The target is a putative nucleic acid-binding protein from Archaea that contains a PIN domain, and the sequence used here may be one domain of it: MIVIDASAIAKYVLKEEHWEQVRDYLTAEPRSLDLALAEVSNAIWKHQVIYRKISSSEAKVLFKVLQKLGADVLILESFVGYLSGATEIAVKLGLDVVFIE

The starting binder is a nanobody, numbered sequentially like the target: EVQLQESGGGLVQAGGSLRLSCAASGRTDSIYSMGWFRQAPGKEREFVAEIRWDSGRTYYADSVKGRFTISRDNAKNTVYLQMNSLKPEDTAVYYCAAESVDNPPYYYWGQGTQVTVSS

Modelled complex:
């Protein structure tokens, strides 16, 4: 089982240093949080809009690649489900948390 | 389905040059990147160079920077690898590779072309 985060996925998508190693991980049933897709989407957007390192047409292609990775390659775990467990722990410890259930 | 056809390999003396070509056919409208890998006998296939379709942005392995140049023919679905200052260590089968938005992270591969650099 390989766990891969947003920064690693972004390296592959944006062809940053070590992108080849990430590609190998992506062929080995990689697991990640669904939140990682949003974080990589933001990285692509920054490269287009803020850093101006890629064109809008190139960014559209990379968003399609990311969507395909999320649909067909990554085994995604729910970030929101993870937060629900953390909230329950906070209630048990008597912290100031309104019910979030 | 993308088909890739390499050409331009051969035998060359050290210090010489070769130009490899790779033509893509089939479902080429979804290709967003093309490049070259190579495999010497008894070694793992290694990255050489890559070019992005839209931007023309290029990427090179450190071992070939300054000696190899990848380019794209805008009128064709063809990429080229100009290999200068060739060394015996560059001897390998060179494979053309393409990435499609429909099938990341997998490459489509050509059959390979032999480059042999004699000392």
């Amino acid at each position: 089982m390989i766990v891969i985060d947003a920064s690693a996925i972004a390296k592959y998508v944006l062809k940053e240093e070590h992108w080849e190693q990430v590609r190998d991980y992506l062929t080995a049933e990689p697991r990640s949080l669904d939140l990682a897709l949003a974080e990589v989407s933001n990285a692509i957007w920054k490269h287009q809009v803020i850093y101006r390192k890629i064109s809008s047409s190139e960014a559209k292609v990379l968003f399609k690649v990311l969507q395909k990775l999320g649909a067909d390659v990554l085994i995604l775990e729910s970030f929101v489900g993870y937060l629900s467990g953390a909230t329950e722990i906070a209630v048990k410890l008597g912290l100031d948390v309104v019910f979030i259930e | 389905e993308v088909q890739l056809q390499e050409s331009g390999g051969g035998l060359v003396q050290a210090g010489g040059s070769l130009r490899l070509s790779c033509a893509a056919s089939g479902r080429t409208d979804s290709i967003y990147s093309m490049g070259w890998f190579r495999q010497a006998p008894g070694k793992e296939r290694e990255f050489v160079a890559e070019i992005r379709w839209d931007s023309g942005r290029t990427y090179y392995a450190d071992s070939v920077k300054g000696r190899f140049t990848i380019s794209r023919d805008n009128a064709k679905n063809t990429v080229y690898l100009q290999m200068n200052s060739l060394k015996p260590e560059d001897t390998a089968v060179y494979y053309c590779a393409a990435e499609s938005v429909d099938n990341p992270p997998y490459y489509y591969w050509g059959q390979g072309t032999q480059v042999t650099v004699s000392s």

Every structure and outcome we discuss is a computer prediction, untested by experiment.

Our first variant changes the binder's Y to E at position 32, in CDR1, and P to K at position 105, in CDR3. Y32 rests on target V61 and V65, while P105 lies against Y12, L26 and V73 and hydrogen bonds through its backbone to R23. The pair is predicted to impair binding. The nanobody docks differently, with K105 at target N42 and W45, and E32 near the like charge of E39. Hydrophobic patches probably suit these charges poorly, though we cannot apportion the blame.

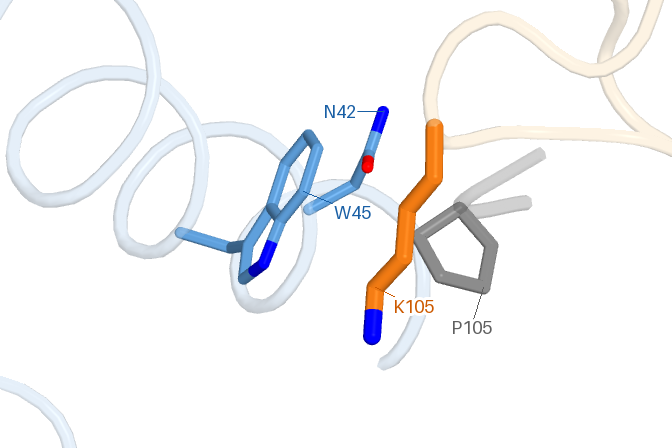
P to K at position 105, with the old binder laid onto the new pose, the old side chain gray, the new one orange, and target N42 and W45 blue. Only one of the repeated predictions is pictured each time, with dashes for its possible hydrogen bonds; the text counts only contacts that most of the models share.

Back on the starting design, we take P to T at position 104 with P to K at position 105. P104 sits against target V65, K68 and L69, and P105 against Y12, L26 and V73. This is predicted to impair binding severely. No reliable docking emerges, so we have no new contacts to read. Proline restricts the backbone, and losing both may loosen the loop as well as remove its nonpolar surface.

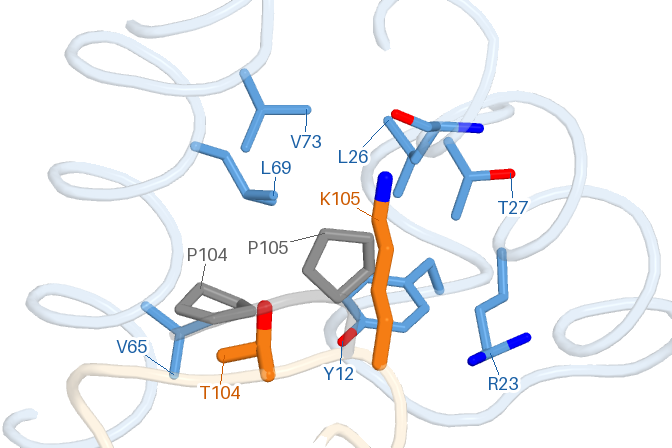
P to T at position 104 and P to K at position 105, laid onto the earlier pose beside target Y12, L26, V65, L69 and V73.

Next come S to F at position 55, in CDR2, and Y to N at position 107, in CDR3. The binder's S55 only grazes target E58, while Y107 leans on W19 and R23. Predicted binding stays about level. F55 now covers target S57, E58 and V61, but N107 hardly reaches R23. A gain may offset a loss, or neither may matter much. We keep the starting design.

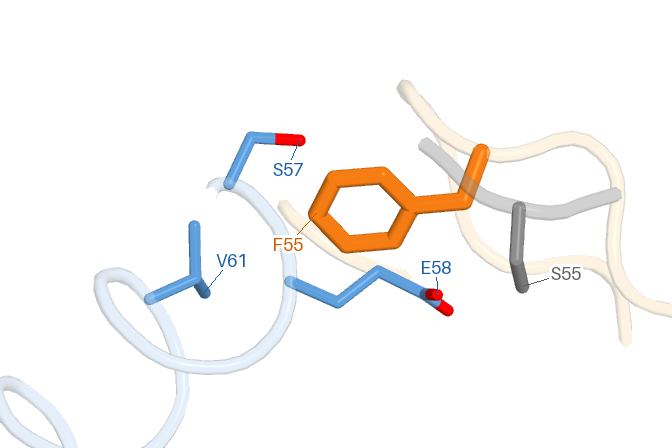
S to F at position 55, beside target S57, E58 and V61.

Consider D to Q at position 102, a CDR3 residue in faint contact with target K68. The change is predicted to leave binding much as it was. Q102 is just as marginal, although binder S55 settles against target E58. The negative charge seems to contribute little here, and the change is not kept.

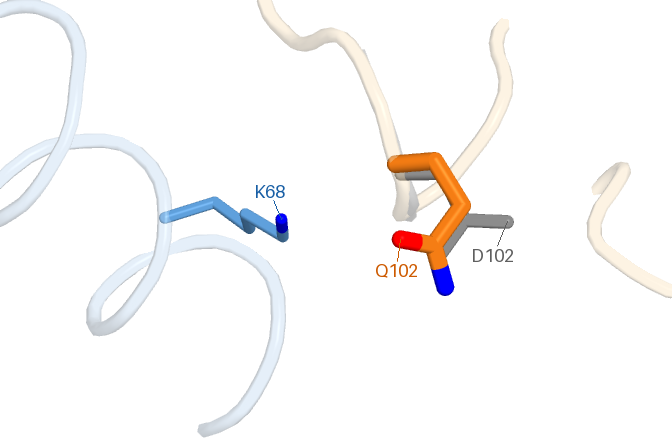
D to Q at position 102, near target K68.

What about Y to G at position 106, where the CDR3 tyrosine rests on target T27? A large impairment of binding is predicted, and the nanobody can no longer be placed with confidence. That is a lot to lose for a modest contact. Perhaps the ring also supports the loop's shape, which flexible glycine would not.

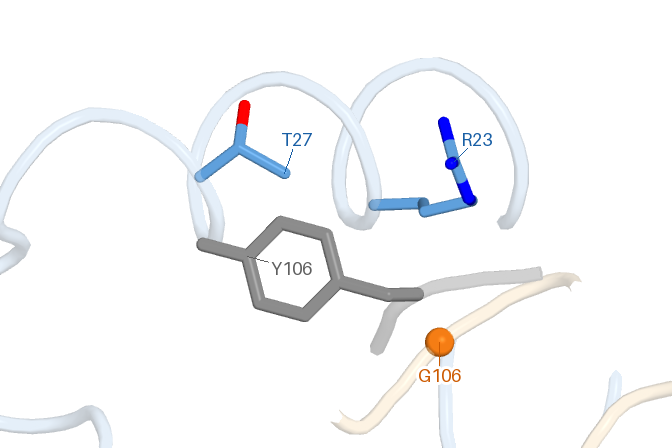
Y to G at position 106, laid onto the earlier pose with target R23 and T27.

We turn to Y to R at position 32, replacing the ring that lies on target V61 and V65. This is predicted to impair binding sharply, with no trustworthy arrangement of the complex. The likely trouble is that valines offer a charged group nothing to make up for the water it sheds.

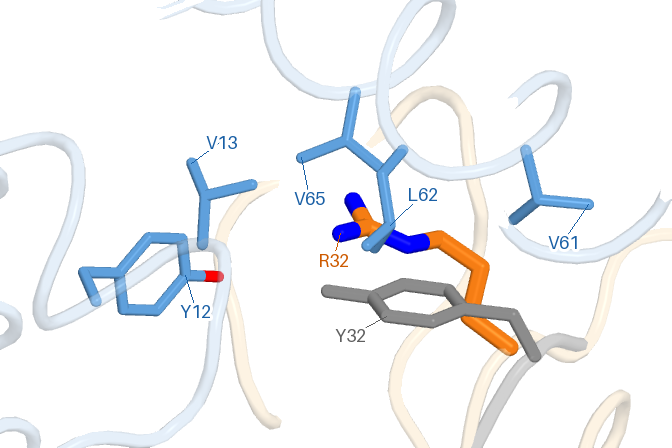
Y to R at position 32, laid onto the earlier pose among target Y12, V13, V61, L62 and V65.

Another variant pairs Y to L at position 32 with S to D at position 55, altering the contact with those valines and the light touch on target E58. Binding is predicted to be impaired. L32 only skims the valines, and D55 finds no steady partner. Binder E50 gains contact with target W19, but binder R57 loses its salt bridge to E58. Leucine may be too small, and aspartate may be unwelcome near E58.

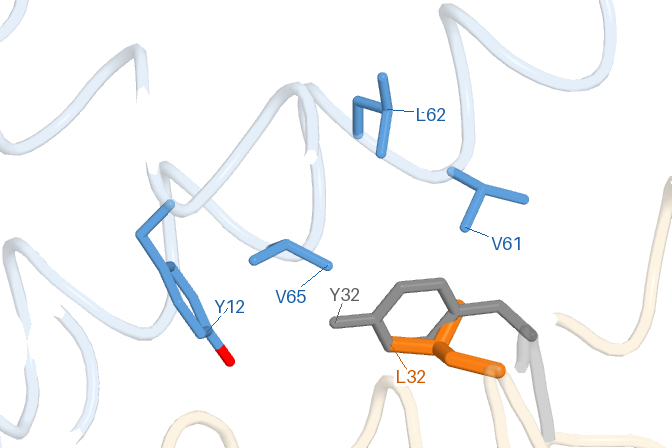
Y to L at position 32, facing target Y12, V61, L62 and V65.

Now take Y to W at position 32 with Y to R at position 59, in CDR2. Y32 lies on target V61 and V65, and Y59 on K15. Together they are predicted to improve binding. W32 keeps the valines and also reaches target Y12, V13, K15 and L62. R59 hydrogen bonds to the backbone of K15 and lies against E16. Nearby, binder R52 gains a hydrogen bond to the backbone of target L14, while binder E50 loses its salt bridge to K15. The larger ring plausibly fills the hydrophobic site better, but neither change is tested alone. Both go into the best design so far.

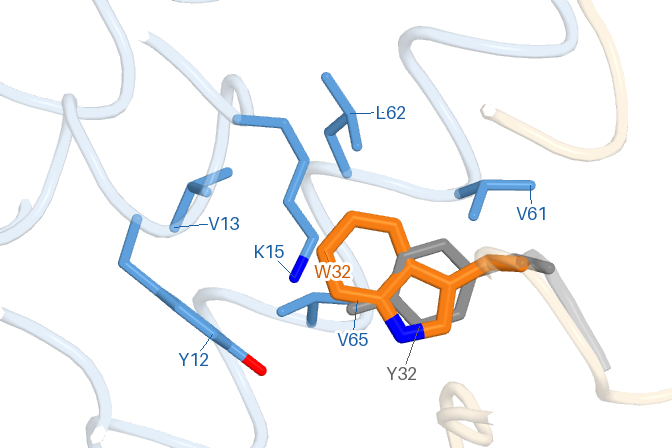
Y to W at position 32, among target Y12, V13, K15, V61, L62 and V65.

On that design we try P to A at position 104 and P to R at position 105. The prolines cover target V65, K68 and L69, and Y12, L26 and V73, respectively. The variant is predicted to impair binding. Both new residues make backbone hydrogen bonds to target R23, and R105 bonds to the backbone of D72, but their packing shrinks to L69 and V73. Added polar contacts apparently do not repay the loss of the prolines' fit.

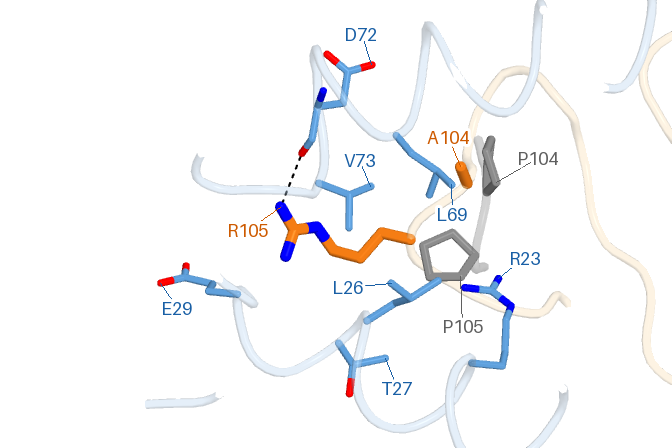
P to A at position 104 and P to R at position 105, with target R23, L26, L69, D72 and V73.

Next is Y to K at position 106, where the tyrosine now merely brushes target R23. The predicted impairment is severe, and no dependable binding geometry is found. The contacts do not explain this. Since glycine fares similarly, we might infer that the tyrosine has a structural job within the nanobody.

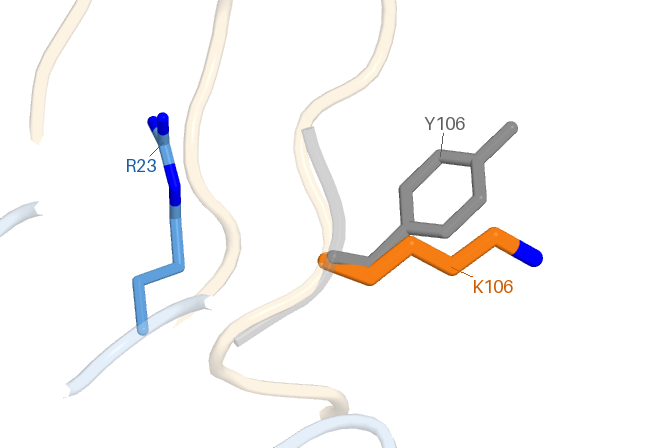
Y to K at position 106, near target R23.

In CDR2, we change R to M at position 52. The arginine hydrogen bonds to the backbone of target L14 and lies along K15. Little difference in binding is predicted. M52 stays against K15 without the hydrogen bond, while salt bridges return from binder E50 to K15 and from binder R57 to E58. These may compensate, and R52 stays in the design.

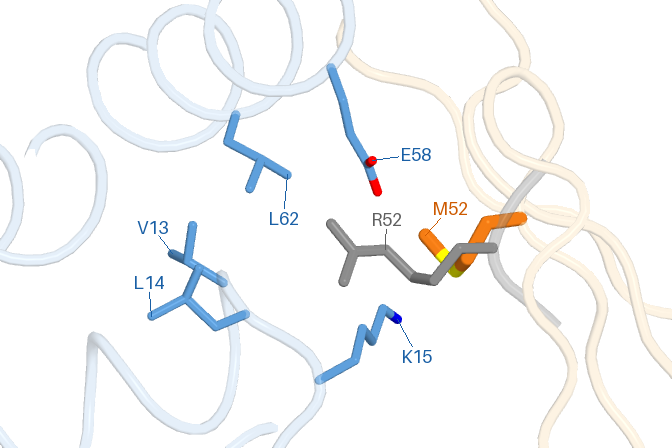
R to M at position 52, with target V13, L14, K15, E58 and L62.

In the same loop comes D to E at position 54, where the aspartate scarcely reaches target S57 and E58. This change is predicted to improve binding. E54 hydrogen bonds to S57 and rests against E58. The charge is unchanged, so the extra methylene probably supplies the reach that was missing. E54 joins W32 and R59 in the best design so far.

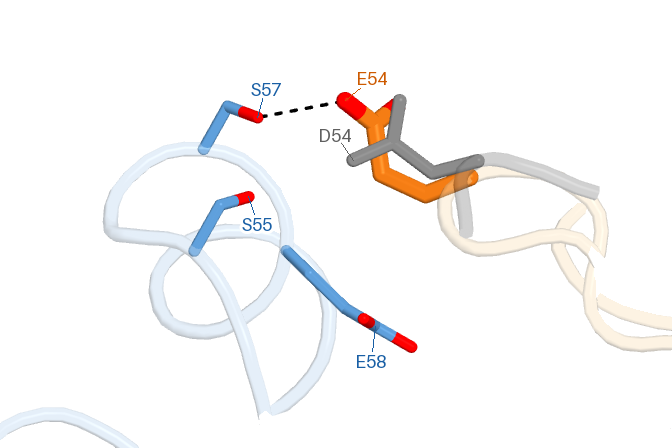
D to E at position 54, beside the target's S55, S57 and E58.

We then combine R to P at position 57 with P to G at position 105. R57, in CDR2, lies against target K53 and hydrogen bonds to its backbone, and P105 covers Y12, L26 and V73. The combination is predicted to impair binding greatly. P57 only grazes target E58, and G105 offers just a backbone hydrogen bond to Y12. Proline cannot replace arginine's hydrogen bond and glycine has no side chain to bury, so both may contribute.

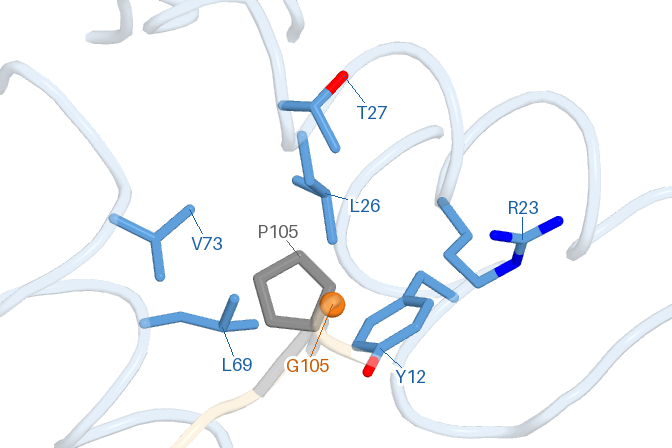
P to G at position 105, with target Y12, R23, L26 and V73.

We revisit D to Q at position 102, where the aspartate now forms a salt bridge with target K64. Binding is predicted to be essentially unaffected. Q102 makes only glancing contact with K64 and K68, suggesting that the bridge is worth little, as is common for charge pairs exposed to water. We keep D102.

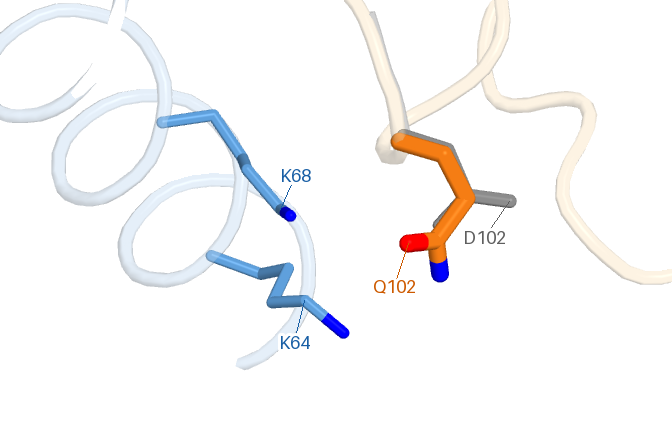
D to Q at position 102, near target K64 and K68.

Here is P to V at position 105 on its own, again replacing the ring against target Y12, L26 and V73. The prediction is impaired binding. V105 retains Y12 and L26 and makes backbone hydrogen bonds to Y12 and R23, but it lets go of V73, and binder W32 loses target V61. Being hydrophobic seems insufficient here, so proline's shape or stiffness probably matters too.

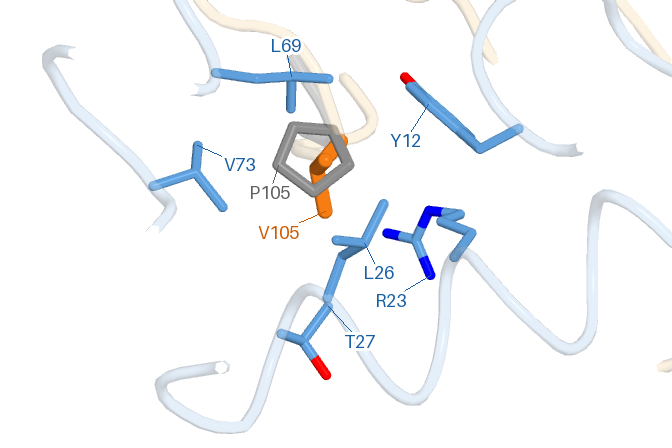
P to V at position 105, among target Y12, R23, L26 and V73.

Now we change R to S at position 52, shortening the side chain that meets target L14 and K15. Predicted binding holds roughly steady. S52 hardly touches the target, but binder R59 takes up a hydrogen bond to the L14 backbone, and binder R57 forms a salt bridge with E58. Neighbors appear able to cover for the arginine in this setting. The best design so far stands.

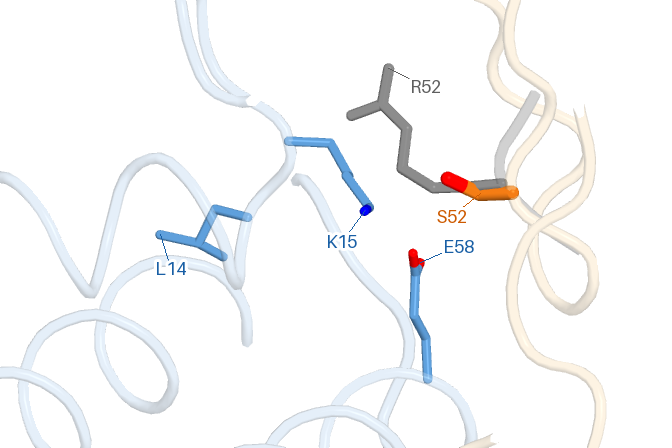
R to S at position 52, near target L14, K15 and E58.

Back in CDR3, we try Y to T at position 107, whose ring leans on target W19 and R23. It is predicted to improve binding. T107 lies against R23 and hydrogen bonds to it, and the binder's framework residue F37 now meets target W19, E20 and R23. The smaller side chain may let the framework approach while still holding R23, which asparagine hardly reached in the earlier paired variant. We carry T107 forward.

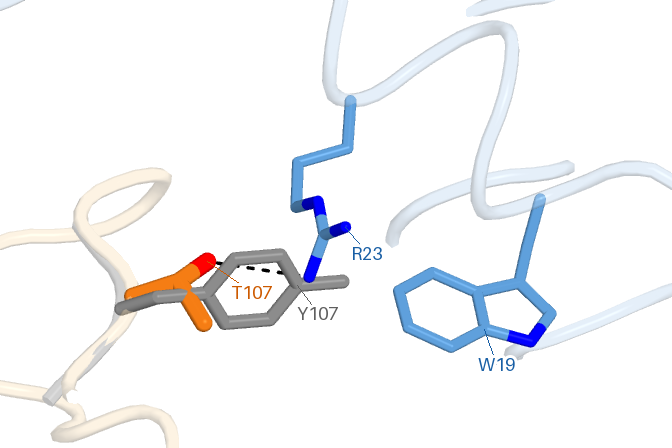
Y to T at position 107, beside target W19 and R23.

With T107 in place, we repeat R to M at position 52, where arginine still bonds to the backbone of target L14 and lies along K15. This time it is predicted to impair binding. M52 keeps K15, but binder E50 stops packing there. Binder R57 gives up the backbone of target K53 for that of L14 and a salt bridge to E58. That rearrangement may cost more here, though the contacts do not clearly explain the difference. R52 stays.

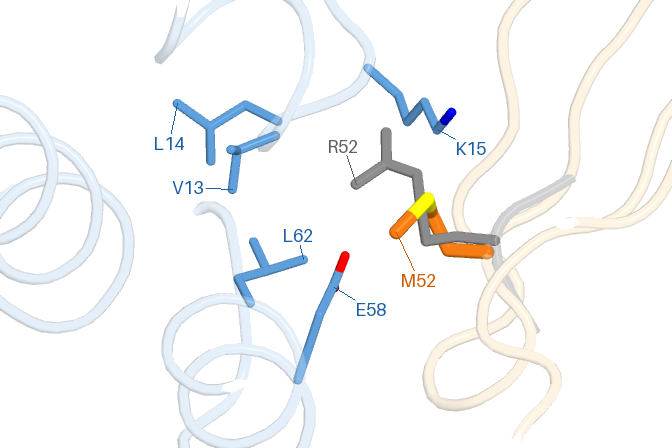
R to M at position 52, among target V13, L14, K15, E58 and L62.

Take R to V at position 59 with P to Y at position 104. R59 bonds to the backbone of target K15 and lies along E16 and E17, while P104 rests on Y12, V65, K68 and L69. These changes are predicted to impair binding heavily. V59 only brushes K15 and W19. Y104 keeps proline's partners and adds a hydrogen bond to Y12, but binder V101 loses target V65 and binder P105 loses Y12. Valine may be too short, and tyrosine may crowd its neighbors, but we cannot separate the effects.

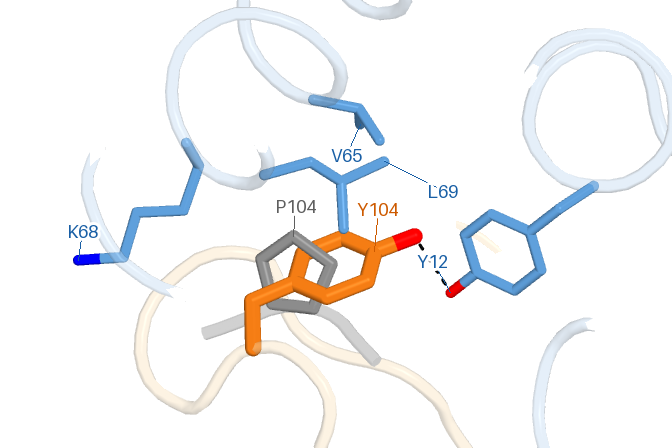
P to Y at position 104, with target Y12, V65, K68 and L69.

The best design overall therefore carries Y to W at position 32, D to E at position 54, Y to R at position 59 and Y to T at position 107. It is predicted to bind far better than the start, with a confidently modelled interface.

Its sequence is: EVQLQESGGGLVQAGGSLRLSCAASGRTDSIWSMGWFRQAPGKEREFVAEIRWESGRTRYADSVKGRFTISRDNAKNTVYLQMNSLKPEDTAVYYCAAESVDNPPYTYWGQGTQVTVSS

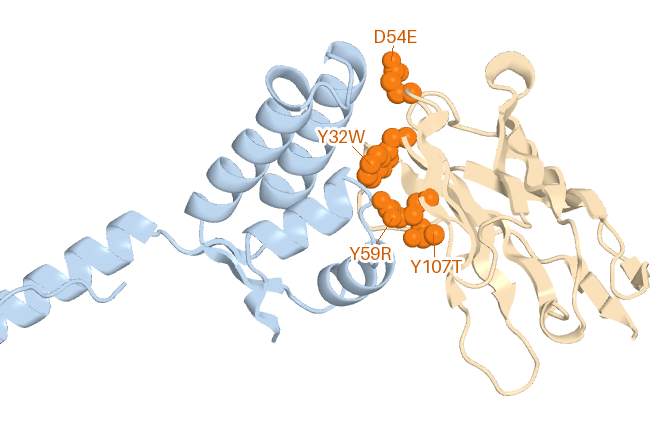
The whole final complex, with the target pale blue, the binder pale orange and the side chains that differ from the start as orange spheres.

So what does this target want? The predictions favor a large aromatic at binder position 32, with tryptophan spanning target Y12, V13, V61, L62 and V65. They favor prolines at 104 and 105 against the neighboring hydrophobic surface, which includes L26, L69 and V73, and tyrosine at 106 despite its sparse contacts.

Around that core, they favor polar side chains of suitable length: glutamate at 54 to reach target S57, arginines at 52, 57 and 59 to hydrogen bond to the target's backbone, and a small threonine at 107 to hold R23 while the framework meets W19. The need for R52 depends on the rest of the design, and positions 57 and 59 are only tested alongside other changes. Position 102 accepts either aspartate or glutamine.

The predictions argue against charged or smaller residues at 32, against replacing the prolines, and against glycine or lysine at 106. They also caution against trading a close nonpolar fit for extra hydrogen bonds.